# Designing a nanobody against a Bacteroidales excisionase

The target is an excisionase from Bacteroidales, or possibly one domain of it: MREQTIDTTVCPPLKAEYLDIIDVSKLLKVEQKTVYNWVSAGKIPYLKANGRLLFLREEIDEMLRKQTTE

The starting binder is a nanobody of 125 residues: QVQLVESGGGSVQAGGSLRLSCAASGTTSSIIYFGWFRQAPGKEREGVAALHRRIGKTYYADSVKGRFTVSLDNAKNTVYLQMNSLKPEDTALYYCAAEALNTDPDYDYLSSVYWGQGTQVTVSA

The two are predicted to dock like this:
Amino acid sequence: MREQTIDTTVCPPLKAEYLDIIDVSKLLKVEQKTVYNWVSAGKIPYLKANGRLLFLREEIDEMLRKQTTE
Amino acid sequence: QVQLVESGGGSVQAGGSLRLSCAASGTTSSIIYFGWFRQAPGKEREGVAALHRRIGKTYYADSVKGRFTVSLDNAKNTVYLQMNSLKPEDTALYYCAAEALNTDPDYDYLSSVYWGQGTQVTVSA
């Protein structure tokens, strides 16, 4: 059965890459406590949905890119 | 739940311009991406342009770069596609799409993609 797909080869996928706290700690090579502290201090972009703390990979990448230009 | 309504389609001569609009309603604060897609007869649906709502980054298919511009009016929850220098090969049914976070605790999926009904764009030689 051929799955109906949206062709996103020339645009970013509409479906964002969501990360949880564990994913972010592994990505940035820090302890989860450090990530929580950054959330609390407003130092990392995040979302909340249904009580879950979530992060968008593209926003993390953009945050890191901007840090290298300051 | 997000609803999307497109408008602004029509017929135009090659070299002309059209502006498509897509008004979003419902739980619009949960929208992460807006996108424009198109499907010509006998072809698969293809991405045309996209906008990351929170960081404002825009993306375009190579075939439309320099001719099409996607933009967002946050106050109206409306995304636009300005189409300039139109060509007959731009003829297609154009769809607005949005990816939005699930904010309903009764469901366990993270996000969904919502689609408009489509608006026809026809470019005559």
């Amino acid at each position: 059965m051929r799955e109906q797909t949206i062709d996103t080869t020339v645009c970013p996928p509409l479906k964002a890459e969501y990360l949880d706290i564990i994913d972010v700690s592994k990505l940035l090579k820090v302890e989860q406590k450090t990530v929580y502290n950054w959330v609390s201090a407003g130092k990392i972009p995040y979302l909340k949905a249904n009580g879950r703390l979530l992060f968008l990979r593209e926003e993390i990448d953009e945050m890191l890119r901007k840090q290298t230009t300051e | 739940q997000v609803q999307l309504v497109e408008s602004g389609g029509g017929s135009v001569q090659a070299g002309g311009s059209l502006r498509l609009s897509c008004a979003a309603s419902g739980t619009t604060s949960s929208i992460i991406y807006f996108g424009w897609f198109r499907q010509a007869p006998g072809k698969e649906r293809e991405g045309v342009a996209a906008l990351h709502r929170r960081i404002g980054k825009t993306y375009y298919a190579d075939s439309v770069k320099g001719r099409f511009t996607v933009s967002l009016d946050n106050a109206k929850n409306t995304v636009y596609l300005q189409m300039n220098s139109l060509k007959p090969e731009d003829t297609a049914l154009y769809y607005c799409a949005a990816e939005a976070l699930n904010t309903d605790p009764d469901y366990d999926y993270l996000s969904s993609v919502y689609w408009g009904q489509g608006t026809q764009v026809t470019v005559s030689a």

The target's site comprises a loop stretch from Pro12 to Tyr18, strand residues including Leu47, Leu54 and Leu56, neighboring loop residues Tyr46 and Asn50, and a helix bearing Glu58, Glu59 and Glu62. Numbering is sequential along each chain and follows no antibody scheme.

Every structure and binding outcome here is computed, and none is measured. Each candidate makes one substitution in the current lead, which at first is the starting binder.

## 1. Phe34→Tyr

The binder's Phe34, in CDR1, only grazes the target's Leu14. Does Phe34→Tyr weaken the predicted interaction?

No, the modelled interaction tightens, and this candidate becomes the current lead. Tyr34 has no steady contact with the target, although the binder's Ile55 now packs against target Glu59. Any benefit is probably indirect.

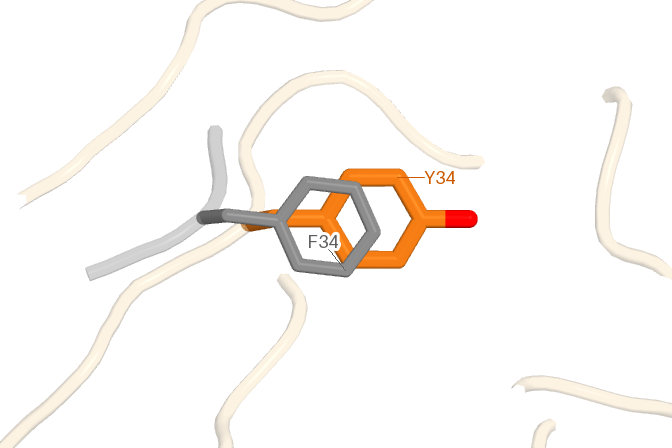
Phe34→Tyr, with no target residue near enough to draw; close-ups show the old side chain in gray, the new in orange and target residues in blue. Here and below, any dashes link polar atoms that lie close in one sampled model; the text counts only contacts that most of the models share.

## 2. Glu99→Ile

Glu99 in the binder's CDR3 lies against target Leu14, Lys15, Ala16 and Tyr18, hydrogen-bonding to Tyr18 and the Ala16 backbone. Would you class Glu99→Ile as enhancing, neutral or detrimental for predicted affinity?

It is detrimental in the prediction, so Glu99 stays. Ile99 touches only Leu14, and the binder's Asn102 loses its backbone hydrogen bond to target Asn50. A hydrocarbon side chain cannot replace the carboxylate's hydrogen bonds, which likely explains the loss.

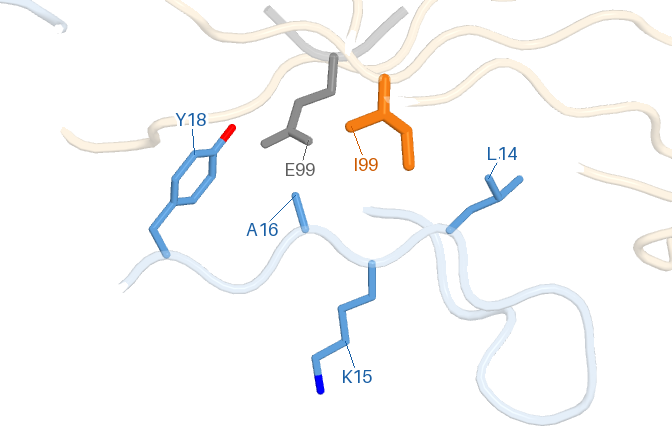
Glu99→Ile beside target Leu14, Lys15, Ala16 and Tyr18.

## 3. Ala50→Pro

The binder's Ala50, in CDR2, rests on target Pro12. Is Ala50→Pro a help, a hindrance or neither?

The prediction makes it a hindrance, and it is dropped. The binder shifts on the target, leaving Pro50 just brushing Leu14 and the binder's Tyr59 off Pro12. Proline's ring may fit poorly where a methyl group sat comfortably.

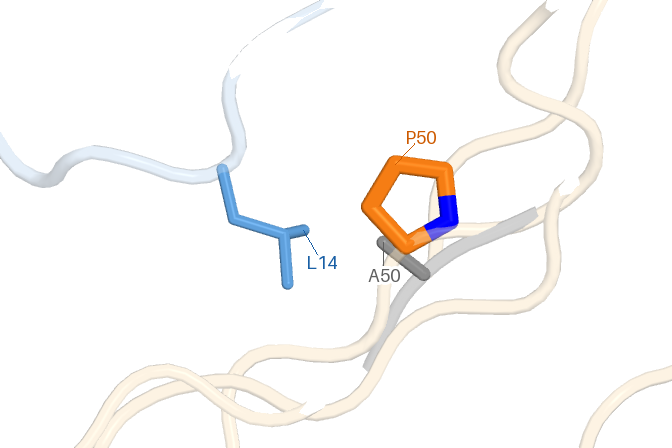
Ala50→Pro near target Leu14, with the old binder laid onto the new pose.

## 4. Ser111→Thr

Ser111 in the binder's CDR3 packs against target Tyr18. Would you agree that Ser111→Thr gives a better predicted binder than the current lead?

You should disagree, since predicted binding is worse, and Ser111 remains. The candidate has no reliable placement on the target. Threonine's extra methyl might crowd the loop, but no trustworthy contacts are available to confirm that.

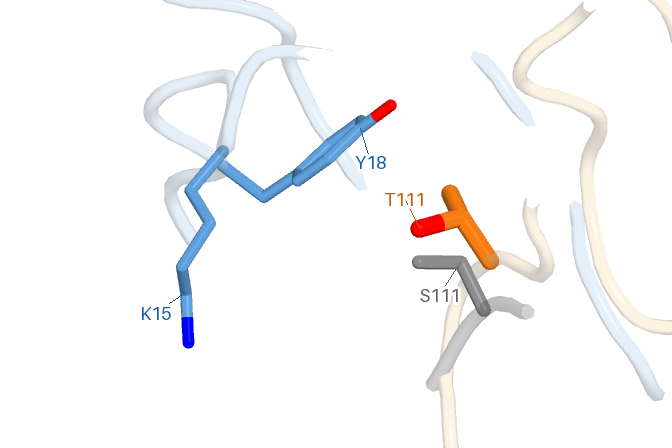
Ser111→Thr beside target Lys15 and Tyr18.

## 5. Leu110→Trp

The binder's Leu110, also in CDR3, touches target Tyr18 and Leu54. Is Leu110→Trp predicted to strengthen or weaken binding?

It is predicted to weaken it, so leucine stays. Trp110 reaches the same partners, while the binder's Asn102 loses its backbone hydrogen bond to target Asn50. The larger ring may disturb the loop without finding new surface to cover.

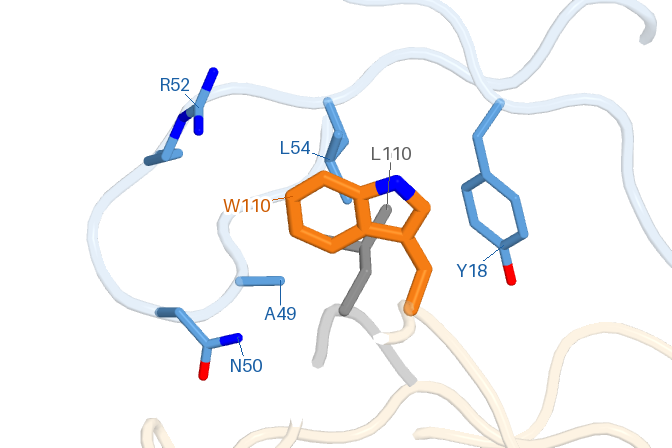
Leu110→Trp among target Tyr18, Ala49, Asn50, Arg52 and Leu54.

## 6. Tyr33→Arg

Tyr33 in the binder's CDR1 packs on target Ala16 and hydrogen-bonds to Glu58. What happens to predicted binding with Tyr33→Arg?

Modelled binding gets weaker, and the current lead stands. Arg33 looks well connected, touching Pro12 and Ala16, hydrogen-bonding to the Pro13 backbone and forming a salt bridge with Glu58. However, the binder's Glu99 leaves target Leu14, and its Asn102 lets go of Asn50. Burying a charge beside this loop may cost more than the salt bridge returns.

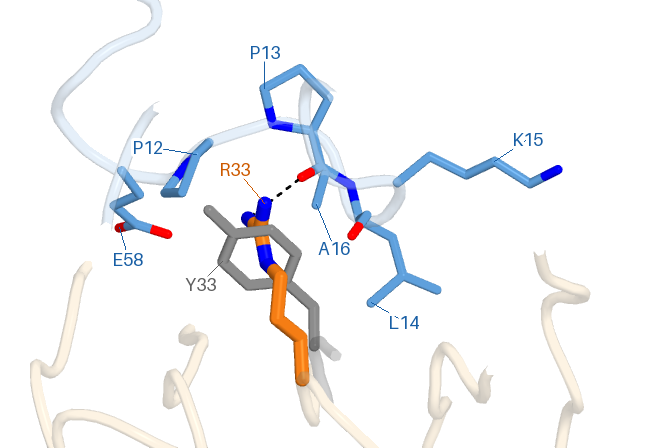
Tyr33→Arg with target Pro12 through Ala16 and Glu58.

## 7. Tyr59→Phe

The binder's Tyr59, in CDR2, lies on target Pro12 and hydrogen-bonds to Glu58. Does Tyr59→Phe weaken the modelled interaction?

No, the predicted interaction is essentially unaffected, and Tyr59 is retained. Phe59 gives up the hydrogen bond but covers both Pro12 and Pro13. Aromatic rings pack well against prolines, so the ring probably matters more than the hydroxyl.

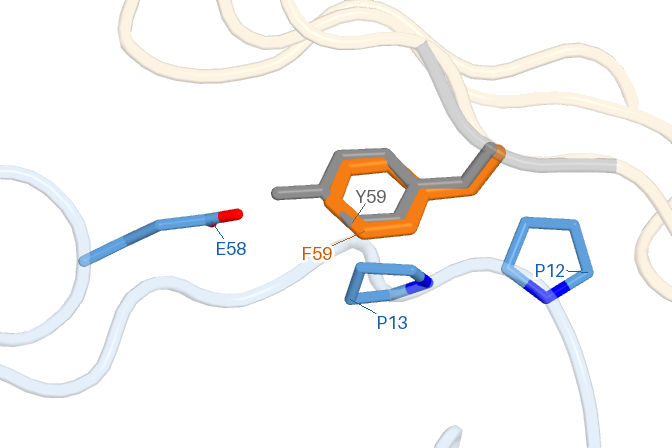
Tyr59→Phe beside target Pro12, Pro13 and Glu58.

## 8. Glu99→Leu

The binder's Glu99 still hydrogen-bonds to target Tyr18 and the Ala16 backbone. Is the expected effect of Glu99→Leu enhancing, neutral or detrimental?

The predicted effect is detrimental, and glutamate is kept. Leu99 packs along Leu14, Lys15 and Ala16, more broadly than isoleucine did, but has no side-chain hydrogen bonds. Packing alone seems unable to replace this polar anchor.

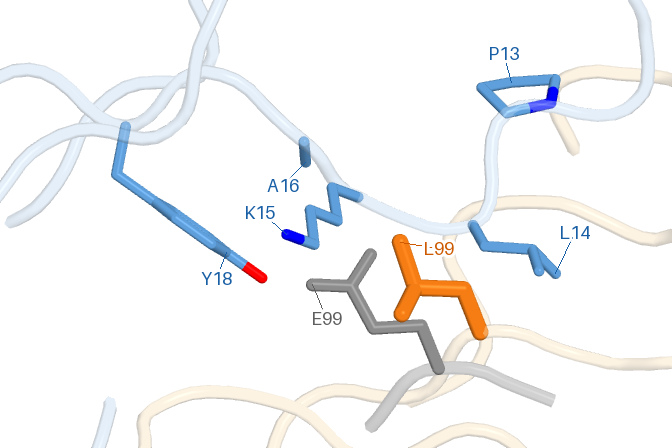
Glu99→Leu with target Pro13 through Ala16 and Tyr18.

## 9. Arg54→Asn

Arg54 in the binder's CDR2 forms a salt bridge with target Glu59, hydrogen-bonds to the Tyr46 backbone and packs on Leu47. What is your verdict on Arg54→Asn: help, hindrance or neither?

It is a major hindrance to predicted binding and is discarded. No dependable pose emerges. Asparagine is short and uncharged, so it probably cannot link the target's acidic helix to the backbone at Tyr46.

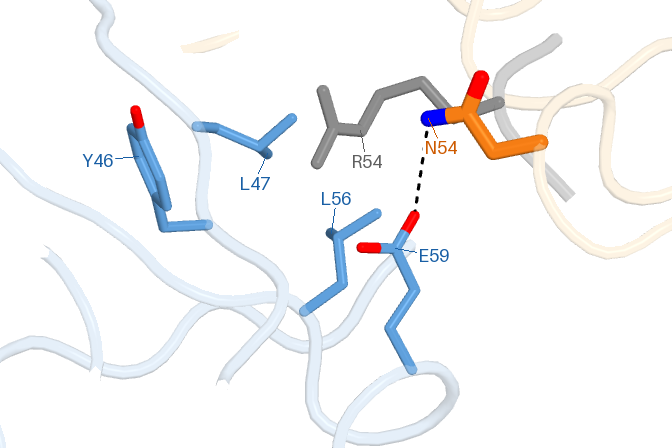
Arg54→Asn among target Tyr46, Leu47, Leu56 and Glu59.

## 10. Ile32→Phe

The binder's Ile32, in CDR1, sits against target Leu56. Suppose someone claims that Ile32→Phe improves on the current lead; do you agree?

The prediction disagrees: binding is far worse, and Ile32 stays. The position of the binder becomes uncertain. Both side chains are hydrophobic, which suggests that the rigid ring is the wrong size or shape for this spot.

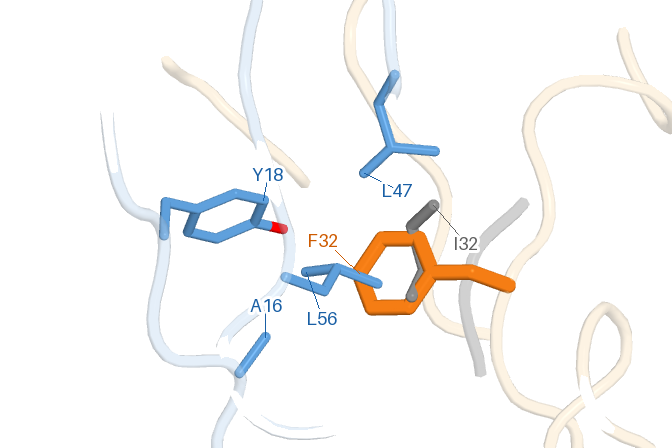
Ile32→Phe among target Ala16, Tyr18, Leu47 and Leu56.

## 11. Tyr33→Leu

The binder's Tyr33 still touches target Ala16 and hydrogen-bonds to Glu58. Is Tyr33→Leu expected to strengthen or weaken binding?

It is predicted to strengthen it, and this candidate becomes the current lead. Leu33 settles against Pro13, Leu14 and Lys15. The binder's Ala50 gains target Pro13 and its Asp104 makes a backbone hydrogen bond to Asn50, though its Tyr59 stops hydrogen-bonding to Glu58. Given the arginine result, a compact nonpolar fit to the loop seems more valuable here than a polar link to Glu58.

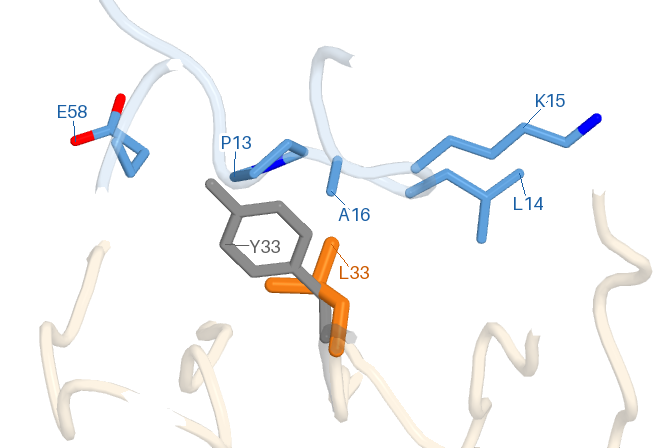
Tyr33→Leu with target Pro13 through Ala16 and Glu58.

## 12. Tyr59→Glu

The binder's Tyr59 now covers target Pro12 and Pro13. What happens to modelled binding if we go with Tyr59→Glu?

Predicted binding gets much weaker, so tyrosine remains. Glu59 of the binder hardly reaches Pro12, and its Leu33 and Ala50 both lose Pro13. Since phenylalanine was tolerated, losing the ring is a likely cause, perhaps compounded by placing a negative charge near target Glu58.

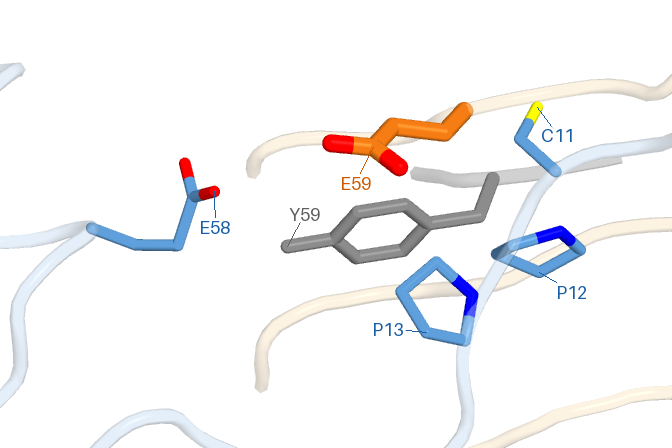
Tyr59→Glu beside target Cys11, Pro12, Pro13 and Glu58.

## 13. Asp104→His

Asp104 in the binder's CDR3 hydrogen-bonds through its backbone to target Asn50. Does Asp104→His weaken the predicted interaction?

No, it is about the same in the model, and the current lead keeps Asp104. His104 makes the same bond. A contact made through the backbone can plausibly survive a change of side chain.

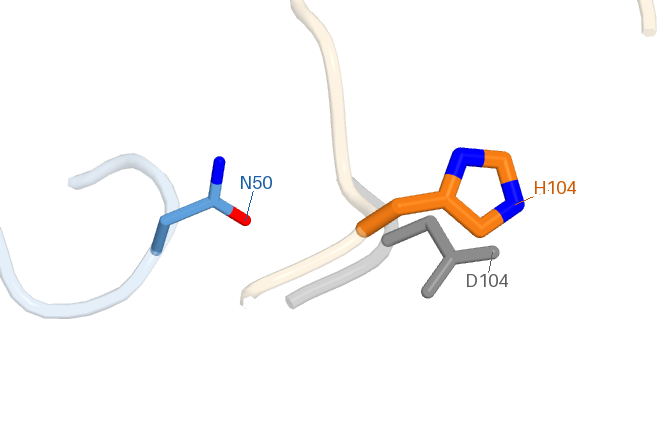
Asp104→His beside target Asn50.

## 14. Ile55→Pro

The binder's Ile55, in CDR2, packs against Glu58 and Glu59 on the target's helix. How would you classify Ile55→Pro: enhancing, neutral or detrimental?

It is strongly detrimental to predicted affinity and is not carried forward. The complex cannot be modelled with confidence. Proline restricts the backbone and removes its amide hydrogen, which may distort the loop that also carries Arg54.

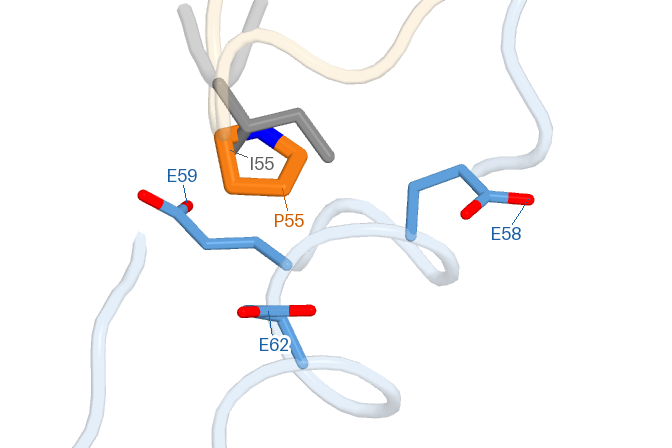
Ile55→Pro beside target Glu58, Glu59 and Glu62.

## 15. Glu99→Phe

In the current lead, Glu99 touches target Lys15 and Tyr18 and keeps its hydrogen bonds to Tyr18 and the Ala16 backbone. Would Glu99→Phe help, hinder or do neither?

It greatly hinders predicted binding, so Glu99 stays. No convincing pose is found. Like isoleucine and leucine, phenylalanine lacks the carboxylate, and its bulk may add a further penalty.

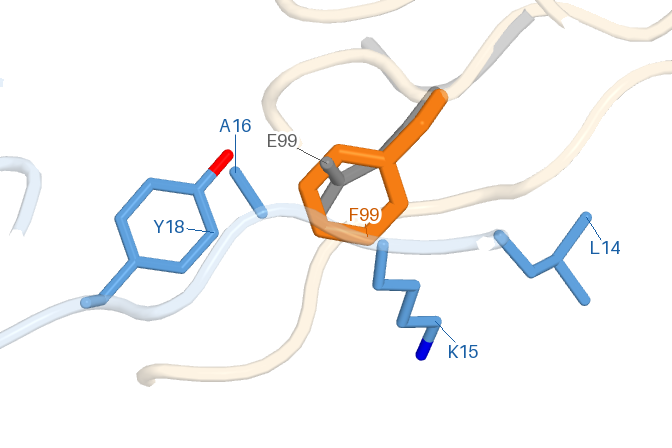
Glu99→Phe with target Leu14, Lys15, Ala16 and Tyr18, the variant laid onto the earlier design's pose.

## 16. Ala50→Phe

The binder's Ala50 now rests against target Pro13. Do you agree or disagree that Ala50→Phe makes a better predicted binder?

Disagree, because it binds worse in the model, and alanine is retained. Phe50 reaches Leu14, but the pose moves: the binder's Leu33 leaves Pro13, and its Tyr59 leaves both prolines. Proline at position 50 also shifted the pose, suggesting there is room for only a small side chain.

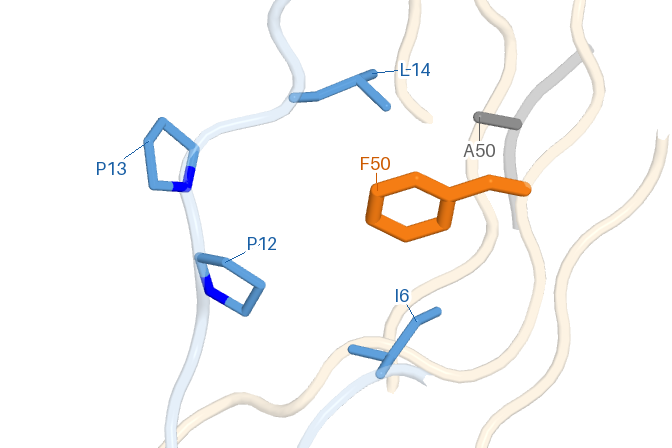
Ala50→Phe among target Ile6, Pro12, Pro13 and Leu14.

## 17. His52→Tyr

His52 in the binder's CDR2 packs against target Glu58. Is His52→Tyr predicted to strengthen or weaken binding?

Binding is predicted to strengthen, making this the current lead. Tyr52 touches Ala16 as well as Glu58. The binder's Ile32 gains target Leu47 and its Tyr59 again hydrogen-bonds to Glu58, while its Leu33 loses Leu14 and its Lys57 loses a salt bridge to Glu58. The longer aromatic side chain probably helps by spanning the gap between the target's loop and helix.

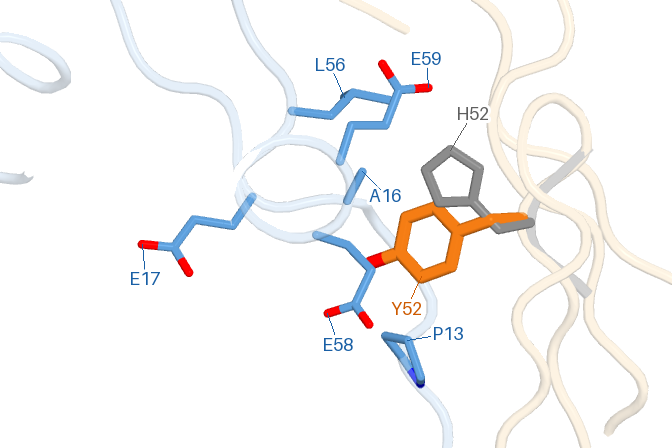
His52→Tyr among target Pro13, Ala16, Glu17, Leu56, Glu58 and Glu59.

## What this target wants from a binder

The best design carries Phe34→Tyr/Tyr33→Leu/His52→Tyr. It is predicted to bind far better than the starting binder, although confidence in its interface is only moderate.

Its sequence is: QVQLVESGGGSVQAGGSLRLSCAASGTTSSIILYGWFRQAPGKEREGVAALYRRIGKTYYADSVKGRFTVSLDNAKNTVYLQMNSLKPEDTALYYCAAEALNTDPDYDYLSSVYWGQGTQVTVSA

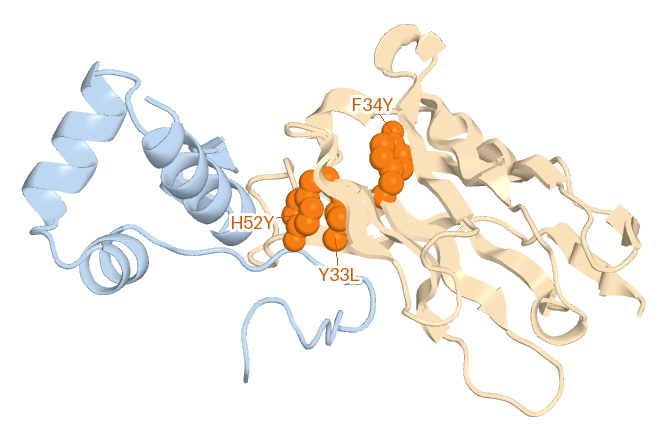
The whole final complex, with the target in pale blue, the binder in pale orange and side chains that differ from the start as orange spheres.

The predictions favor a close, largely nonpolar fit to the target's loop around Pro12 and Pro13. On the binder, that means leucine at 33, a small alanine at 50 and an aromatic ring at 59. Tyrosine at 52 links target Ala16 to Glu58, and tyrosine at 34 appears to help without steady contact.

They also favor keeping the binder's polar anchors: Glu99 for target Tyr18 and the Ala16 backbone, and Arg54 for target Glu59 and the Tyr46 backbone. Aliphatic side chains suit the surrounding surface, with binder Ile32 on Leu47 and Leu56, Ile55 against the helix, and Leu110 on Tyr18 and Leu54. Position 104, which binds through its backbone, accepts aspartate or histidine.

The predictions argue against hydrophobic replacements at 99, asparagine at 54, proline at 50 or 55, arginine at 33, glutamate at 59, and added bulk at 32, 50, 110 or 111.